User: The target is a LysR substrate binding domain-containing protein from Pseudomonadota, and the starting design is a 65-residue minibinder.

Target sequence: MVNRLSAQFCPEYFPWQHADGQSMPWLIAIRMGELADSSLLSRRLPPYQIGCYASPEYLSRCTPPEHSNDLIGHKTINLRYQNTGQLFRWPFRVGEREIEIVPSSTIIVEASEAVIAAITAGAGIGMAANFMVASLVRDKKLVPVLADFAIERRNISAVWHESRRSNPAVRAFLDHMLKHL

Starting design: MKLTKEEIEEKIPFGVSDADDEELIQVMRYLAKQFAEHYLPGGDYILRSYEKDGVEYFEIELLDE

How does this binder sit on the target?

Advisor: Every structure and outcome here is a model's prediction, with no experiment behind it. The binder's first strand pairs with a target strand, Pro13, Gly15 and the nearby loop residue Ser17 making backbone hydrogen bonds to target Leu27, Ile28 and Ile30. Its helix lays Leu24, Met28, Leu31 and Phe35 over a hydrophobic surface that includes target Ile30, Phe131 and Phe173. Polar helix residues reach target Thr84, Ser112, Glu113 and Arg153.

User: What does swapping valine 27 to alanine in the binder's helix do?

Advisor: It is predicted to be neutral, so the starting design stays. Val27 rests against target Tyr48 and Phe131, whereas the smaller alanine only grazes them and Met132. That packing seems to contribute little.

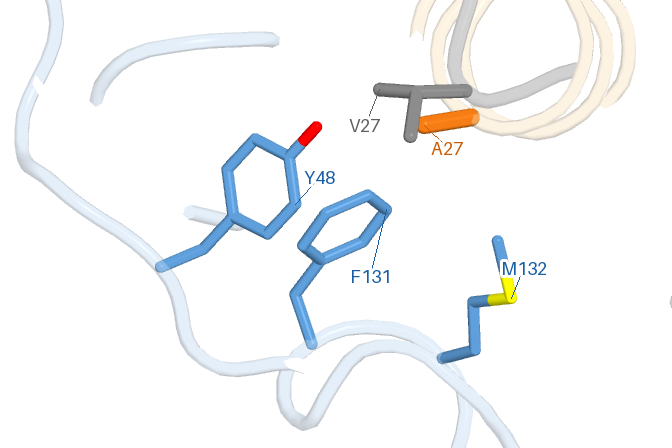
Valine 27 to alanine, with the old side chain gray, the new one orange, and target Tyr48, Phe131 and Met132 blue. Here and below, any dashes link polar atoms that lie close in one sampled model; the description keeps to bonds found in a majority of the models.

User: And its neighbor, glutamine 26 to arginine?

Advisor: This candidate ranks about the same and is not kept. Like glutamine, arginine lies against target Leu79 and Tyr81 and hydrogen bonds to Ser112. The longer side chain also bonds to the backbone of target Met127, but that extra contact brings no clear advantage.

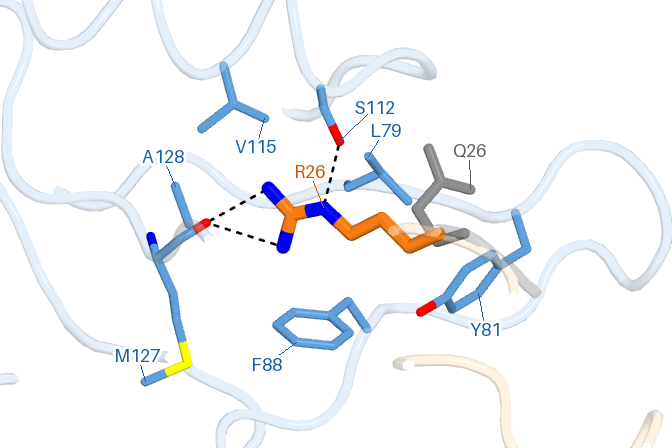
Glutamine 26 to arginine, among target residues including Leu79, Tyr81, Ser112 and Met127.

User: What about tyrosine 39 to lysine, farther along the helix?

Advisor: That swap is expected to hurt badly. The tyrosine ring covers Ala172 and His176 on a target helix, and with lysine the binder cannot be placed reliably. Since this is the only change, the position clearly matters to the prediction. A flexible, charged chain is probably a poor substitute for a broad aromatic face.

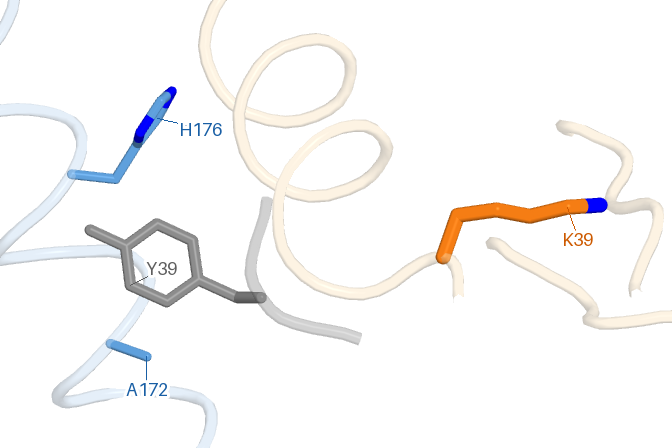
Tyrosine 39 to lysine, overlaid on the earlier design's pose beside target Ala172 and His176.

User: How do two helix swaps fare together, glutamate 23 to leucine and isoleucine 25 to tyrosine?

Advisor: They rank far worse than the starting design. Glu23 touches target Ile50 and forms a salt bridge with Arg153, while Ile25 only brushes target Asn83. Leucine cannot keep that charge pair, and tyrosine adds bulk. Either could be responsible, and the candidate's position is too uncertain to reveal new contacts.

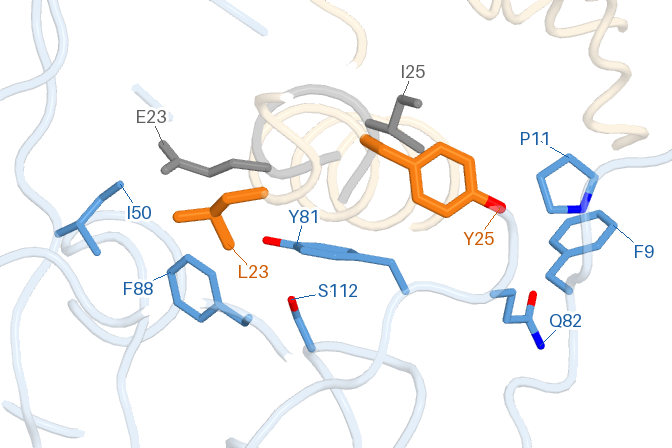
Glutamate 23 to leucine and isoleucine 25 to tyrosine, with target residues including Ile50, Tyr81 and Phe88.

User: What happens with glutamate 7 to phenylalanine in a loop, plus valine 16 to phenylalanine in the first strand?

Advisor: The pair is predicted to be deleterious. Phe7 meets target Pro168 as glutamate does, and Phe16 settles against target Ile30, which valine hardly reaches. Elsewhere, some contacts appear, but binder Leu3 loses target Ala169 and binder Leu24 loses target Arg31. These mixed changes do not readily explain the decline.

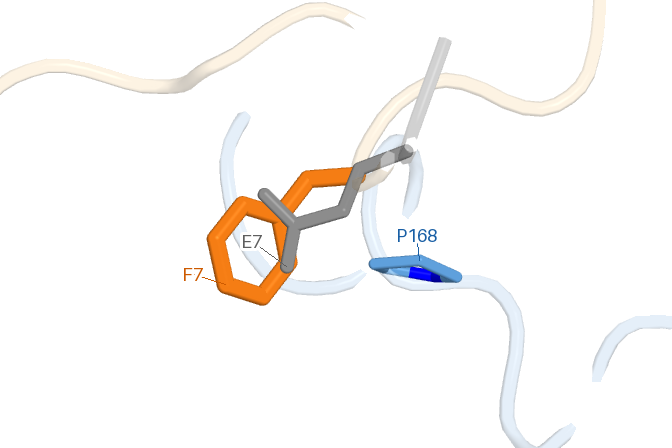
Glutamate 7 to phenylalanine, next to target Pro168.

User: And leucine 31 to proline with phenylalanine 35 to glycine, both in the helix?

Advisor: This candidate ranks far worse, with no dependable binding arrangement. In the starting design, Leu31 contacts target Phe131 and Met177, and Phe35 contacts target Ala172 and Phe173. Proline interrupts a helix's backbone hydrogen bonding, while glycine loosens the helix and offers no side chain. Both the fold and the packing may suffer, though the swaps cannot be judged separately.

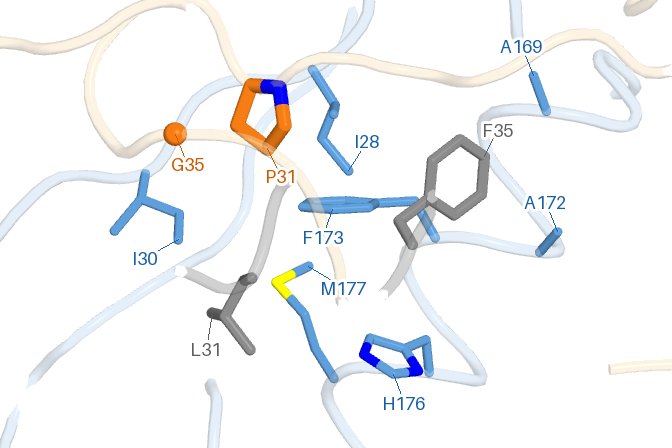
Leucine 31 to proline and phenylalanine 35 to glycine, overlaid on the earlier pose near target Ala172, Phe173, His176 and Met177.

User: What about aspartate 21 to glutamate, just before the helix, with leucine 24 to alanine inside it?

Advisor: Together they are expected to hurt. Asp21 only skims target Met32, but Leu24 nestles among target Ile30, Arg31 and Ile156. Losing leucine's bulk seems a likelier cause than lengthening an acidic side chain, although neither swap is isolated and the new pose is unreliable.

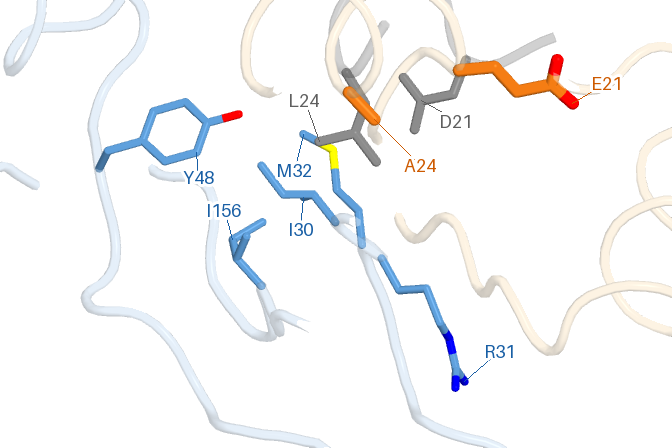
Leucine 24 to alanine and aspartate 21 to glutamate, with target Ile30, Arg31, Met32, Tyr48 and Ile156.

User: How about phenylalanine 14 to histidine in the first strand, and serine 17 to asparagine just beyond it?

Advisor: That combination is predicted to be strongly deleterious. Binder Phe14 sits against target Ile28 and Phe173, and Ser17 bonds through its backbone to target Ile30. The candidate has no trustworthy placement. A smaller, more polar histidine may suit that hydrophobic spot poorly, but asparagine could also disturb the end of the strand pairing.

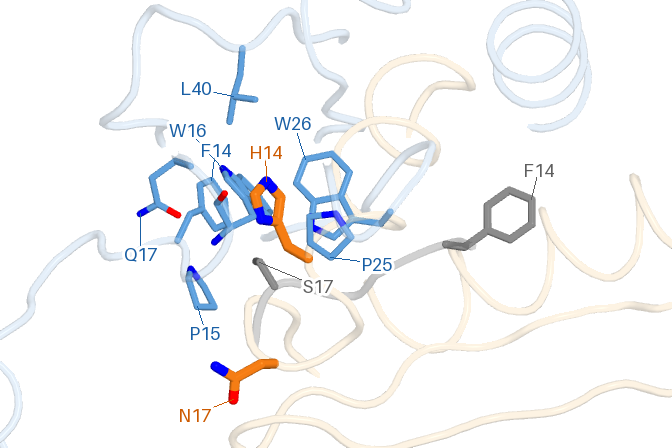
Serine 17 to asparagine and phenylalanine 14 to histidine, overlaid on the earlier pose with target residues including Pro25 and Trp26.

User: What does leucine 31 to methionine do?

Advisor: It comes out neutral, so leucine stays. Methionine keeps target Phe131 and Met177 and adds His176, while binder Leu24 loses touch with target Arg31 and Ile156. The position appears to accept another hydrophobic residue that is comfortable in a helix.

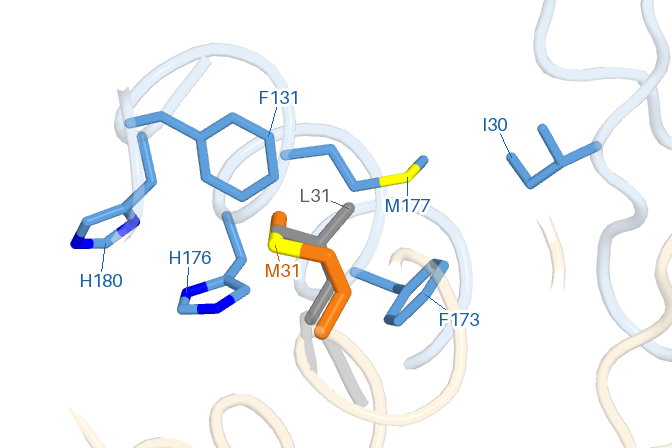
Leucine 31 to methionine, among target residues including Phe131, His176 and Met177.

User: And leucine 3 to glycine in the opening loop, with methionine 28 to glutamine in the helix?

Advisor: The candidate ranks worse, and its placement is uncertain. Leu3 normally covers target Pro168, Ala169 and Ala172, while Met28 touches target Ile30 and Phe173. Glycine removes one hydrophobic side chain and glutamine makes the other polar, so either loss could account for the result.

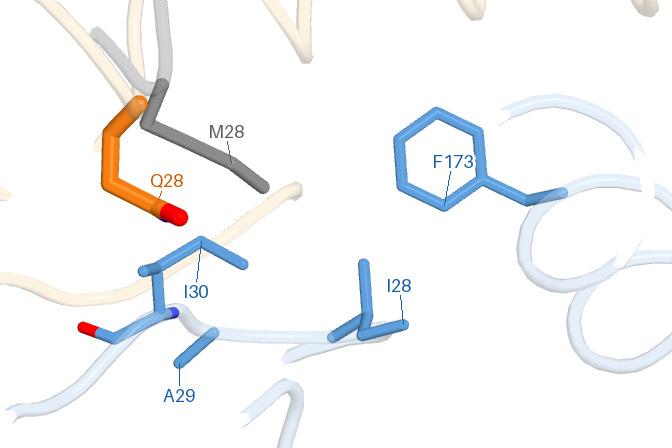
Methionine 28 to glutamine, beside target Ile28, Ala29, Ile30 and Phe173.

User: What about aspartate 53 to phenylalanine, in a later loop?

Advisor: It is expected to make little difference, and the starting design remains the best design so far. Both side chains lean on target Pro15, with no other contact changing. This spot shows no clear preference between an acid and an aromatic ring.

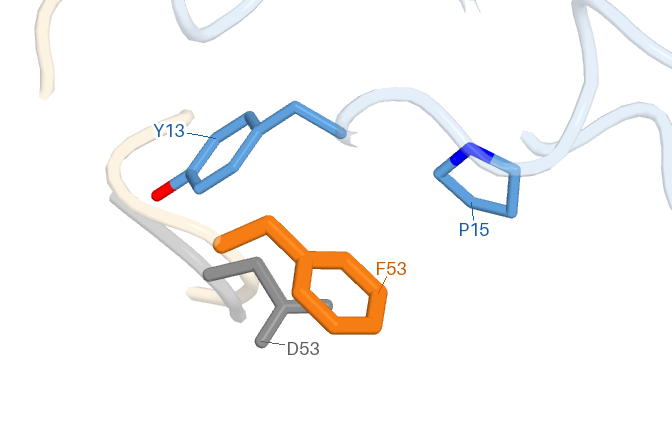
Aspartate 53 to phenylalanine, near target Tyr13 and Pro15.

User: How do glutamine 26 to glutamate and tyrosine 30 to tryptophan fare in the helix?

Advisor: They rank better, making this the best design so far. Glu26 retains target Leu79 and Tyr81 and the hydrogen bond to Ser112, and adds a bond to that serine's backbone. Trp30 presents a larger ring to the same target residues as tyrosine: Glu113, Phe131 and Met132. Glu26 does bring a negative charge close to target Glu113, but binder Arg29 gains a salt bridge to Glu113, which may offset the repulsion. The benefit could come from either swap or both.

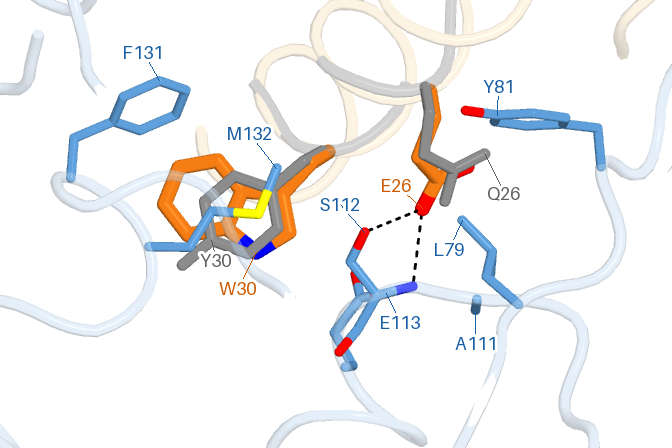
Glutamine 26 to glutamate and tyrosine 30 to tryptophan, with target residues including Tyr81, Ser112, Glu113 and Phe131.

User: On that design, what does proline 13 to valine do in the first strand?

Advisor: It is predicted to be beneficial and is carried forward. Both residues touch target Trp26, while proline's backbone bond to target Leu27 is not seen with valine in this candidate. Binder Tyr39 picks up target Ala172, and binder Tyr57 loses target Trp26. The contacts offer no clear explanation, but valine generally suits a strand better than proline and may steady it.

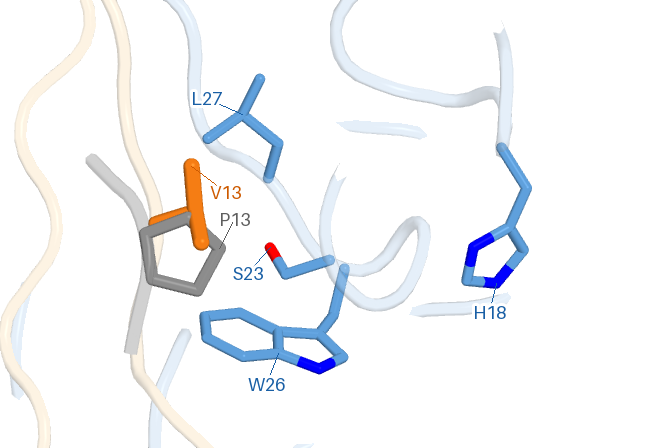
Proline 13 to valine, with target His18, Ser23, Trp26 and Leu27.

User: What about serine 17 to leucine after the strand, with phenylalanine 35 to leucine in the helix?

Advisor: These swaps are expected to help, and both join the best design so far. Leu17 preserves the backbone bond to target Ile30 and the contact with Arg31, trading Pro11 for Trp26 and Ala29. Leu35 stays against target Phe173 and His176 but gives up Ala172 and a backbone-mediated bond to His176.

The binder also shifts. Its Glu10 gains a salt bridge with target Arg164, while its Val27 and Leu31 lose target Tyr48 and Phe131, respectively. Added hydrophobic packing beside the strand is a plausible benefit, but it cannot be separated from the other swap or the shift.

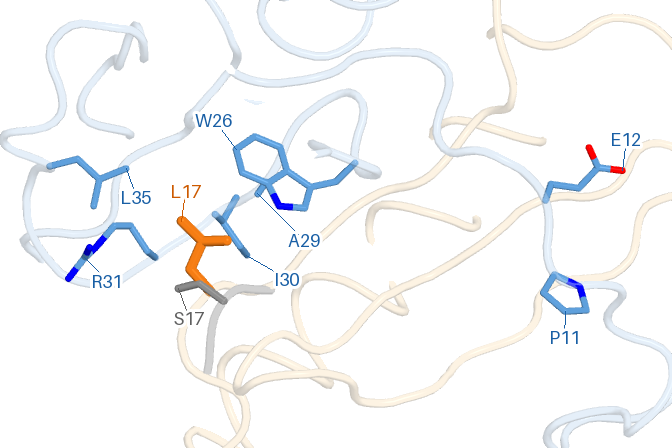
Serine 17 to leucine, among target residues including Trp26, Ala29, Ile30 and Arg31.

User: And glutamate 7 to phenylalanine in the loop, with glutamate 26 to leucine in the helix?

Advisor: This candidate ranks worse than the best design so far, so both glutamates stay. Phe7 makes no stable target contact, whereas Glu7 touches Pro168. Leu26 still lies against target Leu79 and Tyr81 but loses the hydrogen bonds to Ser112, and the bridge from binder Glu10 to target Arg164 disappears. Those losses may outweigh removing the like charge near target Glu113. However, Phe7 appears in both this candidate and an earlier one that ranks worse, so it may share the blame.

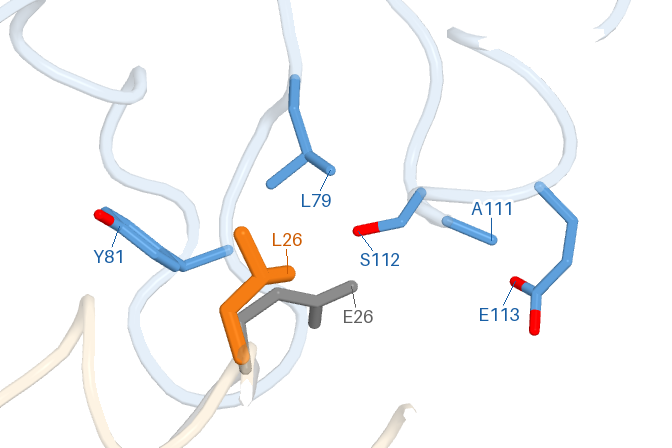
Glutamate 26 to leucine, with target Leu79, Tyr81, Ala111, Ser112 and Glu113.

User: Which design ranks best overall?

Advisor: It is the one carrying proline 13 to valine, serine 17 to leucine, glutamine 26 to glutamate, tyrosine 30 to tryptophan and phenylalanine 35 to leucine. It ranks far better than the start, and its interface is predicted with confidence.

Final design: MKLTKEEIEEKIVFGVLDADDEELIEVMRWLAKQLAEHYLPGGDYILRSYEKDGVEYFEIELLDE

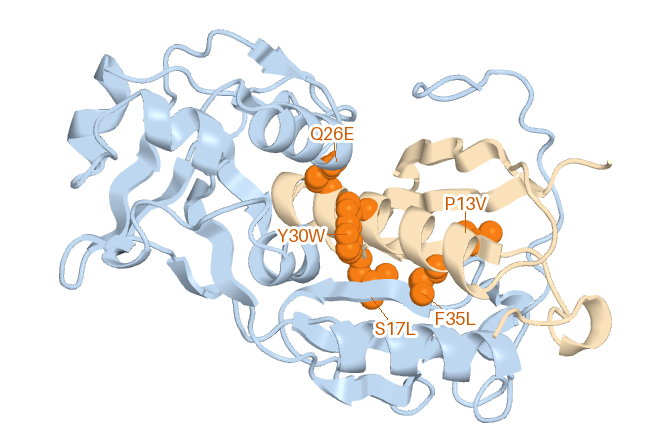
The whole final complex, with the target pale blue, the binder pale orange and the side chains that differ from the start as orange spheres.

User: What does this target want from a binder?

Advisor: The predictions favor a strand paired with the target backbone from Leu27 to Ile30, with hydrophobic side chains in and beside it: binder Val13, Phe14 and Leu17. Along the helix, they favor nonpolar Leu24, Met28, Trp30, Leu31 and Leu35 over the surface formed by target Ile30, Phe131, Phe173 and Met177, and aromatic Tyr39 against target Ala172 and His176.

Around that core, they favor a side chain at binder position 26 that hydrogen bonds to target Ser112. The best design also pairs its Glu10 and Glu23 with target Arg164 and Arg153, and its Arg29 and Lys33 with target Glu113. Of these preferences, only Val13 and Tyr39 show an advantage in single swaps; the rest are inferred from paired swaps and modelled contacts.

Alanine at binder position 27, methionine at 31 and phenylalanine at 53 are tolerated in the starting design without gain. The predictions disfavor lysine at 39, along with combinations that put proline and glycine in the helix, shrink the main hydrophobic anchors to alanine or glycine, make them polar, or replace Glu23 or Glu26 with leucine. Extra aromatic bulk at 7, 16 or 25 appears only in candidates that rank worse, so the predictions favor matching each side chain to its patch of target over adding hydrophobic bulk everywhere.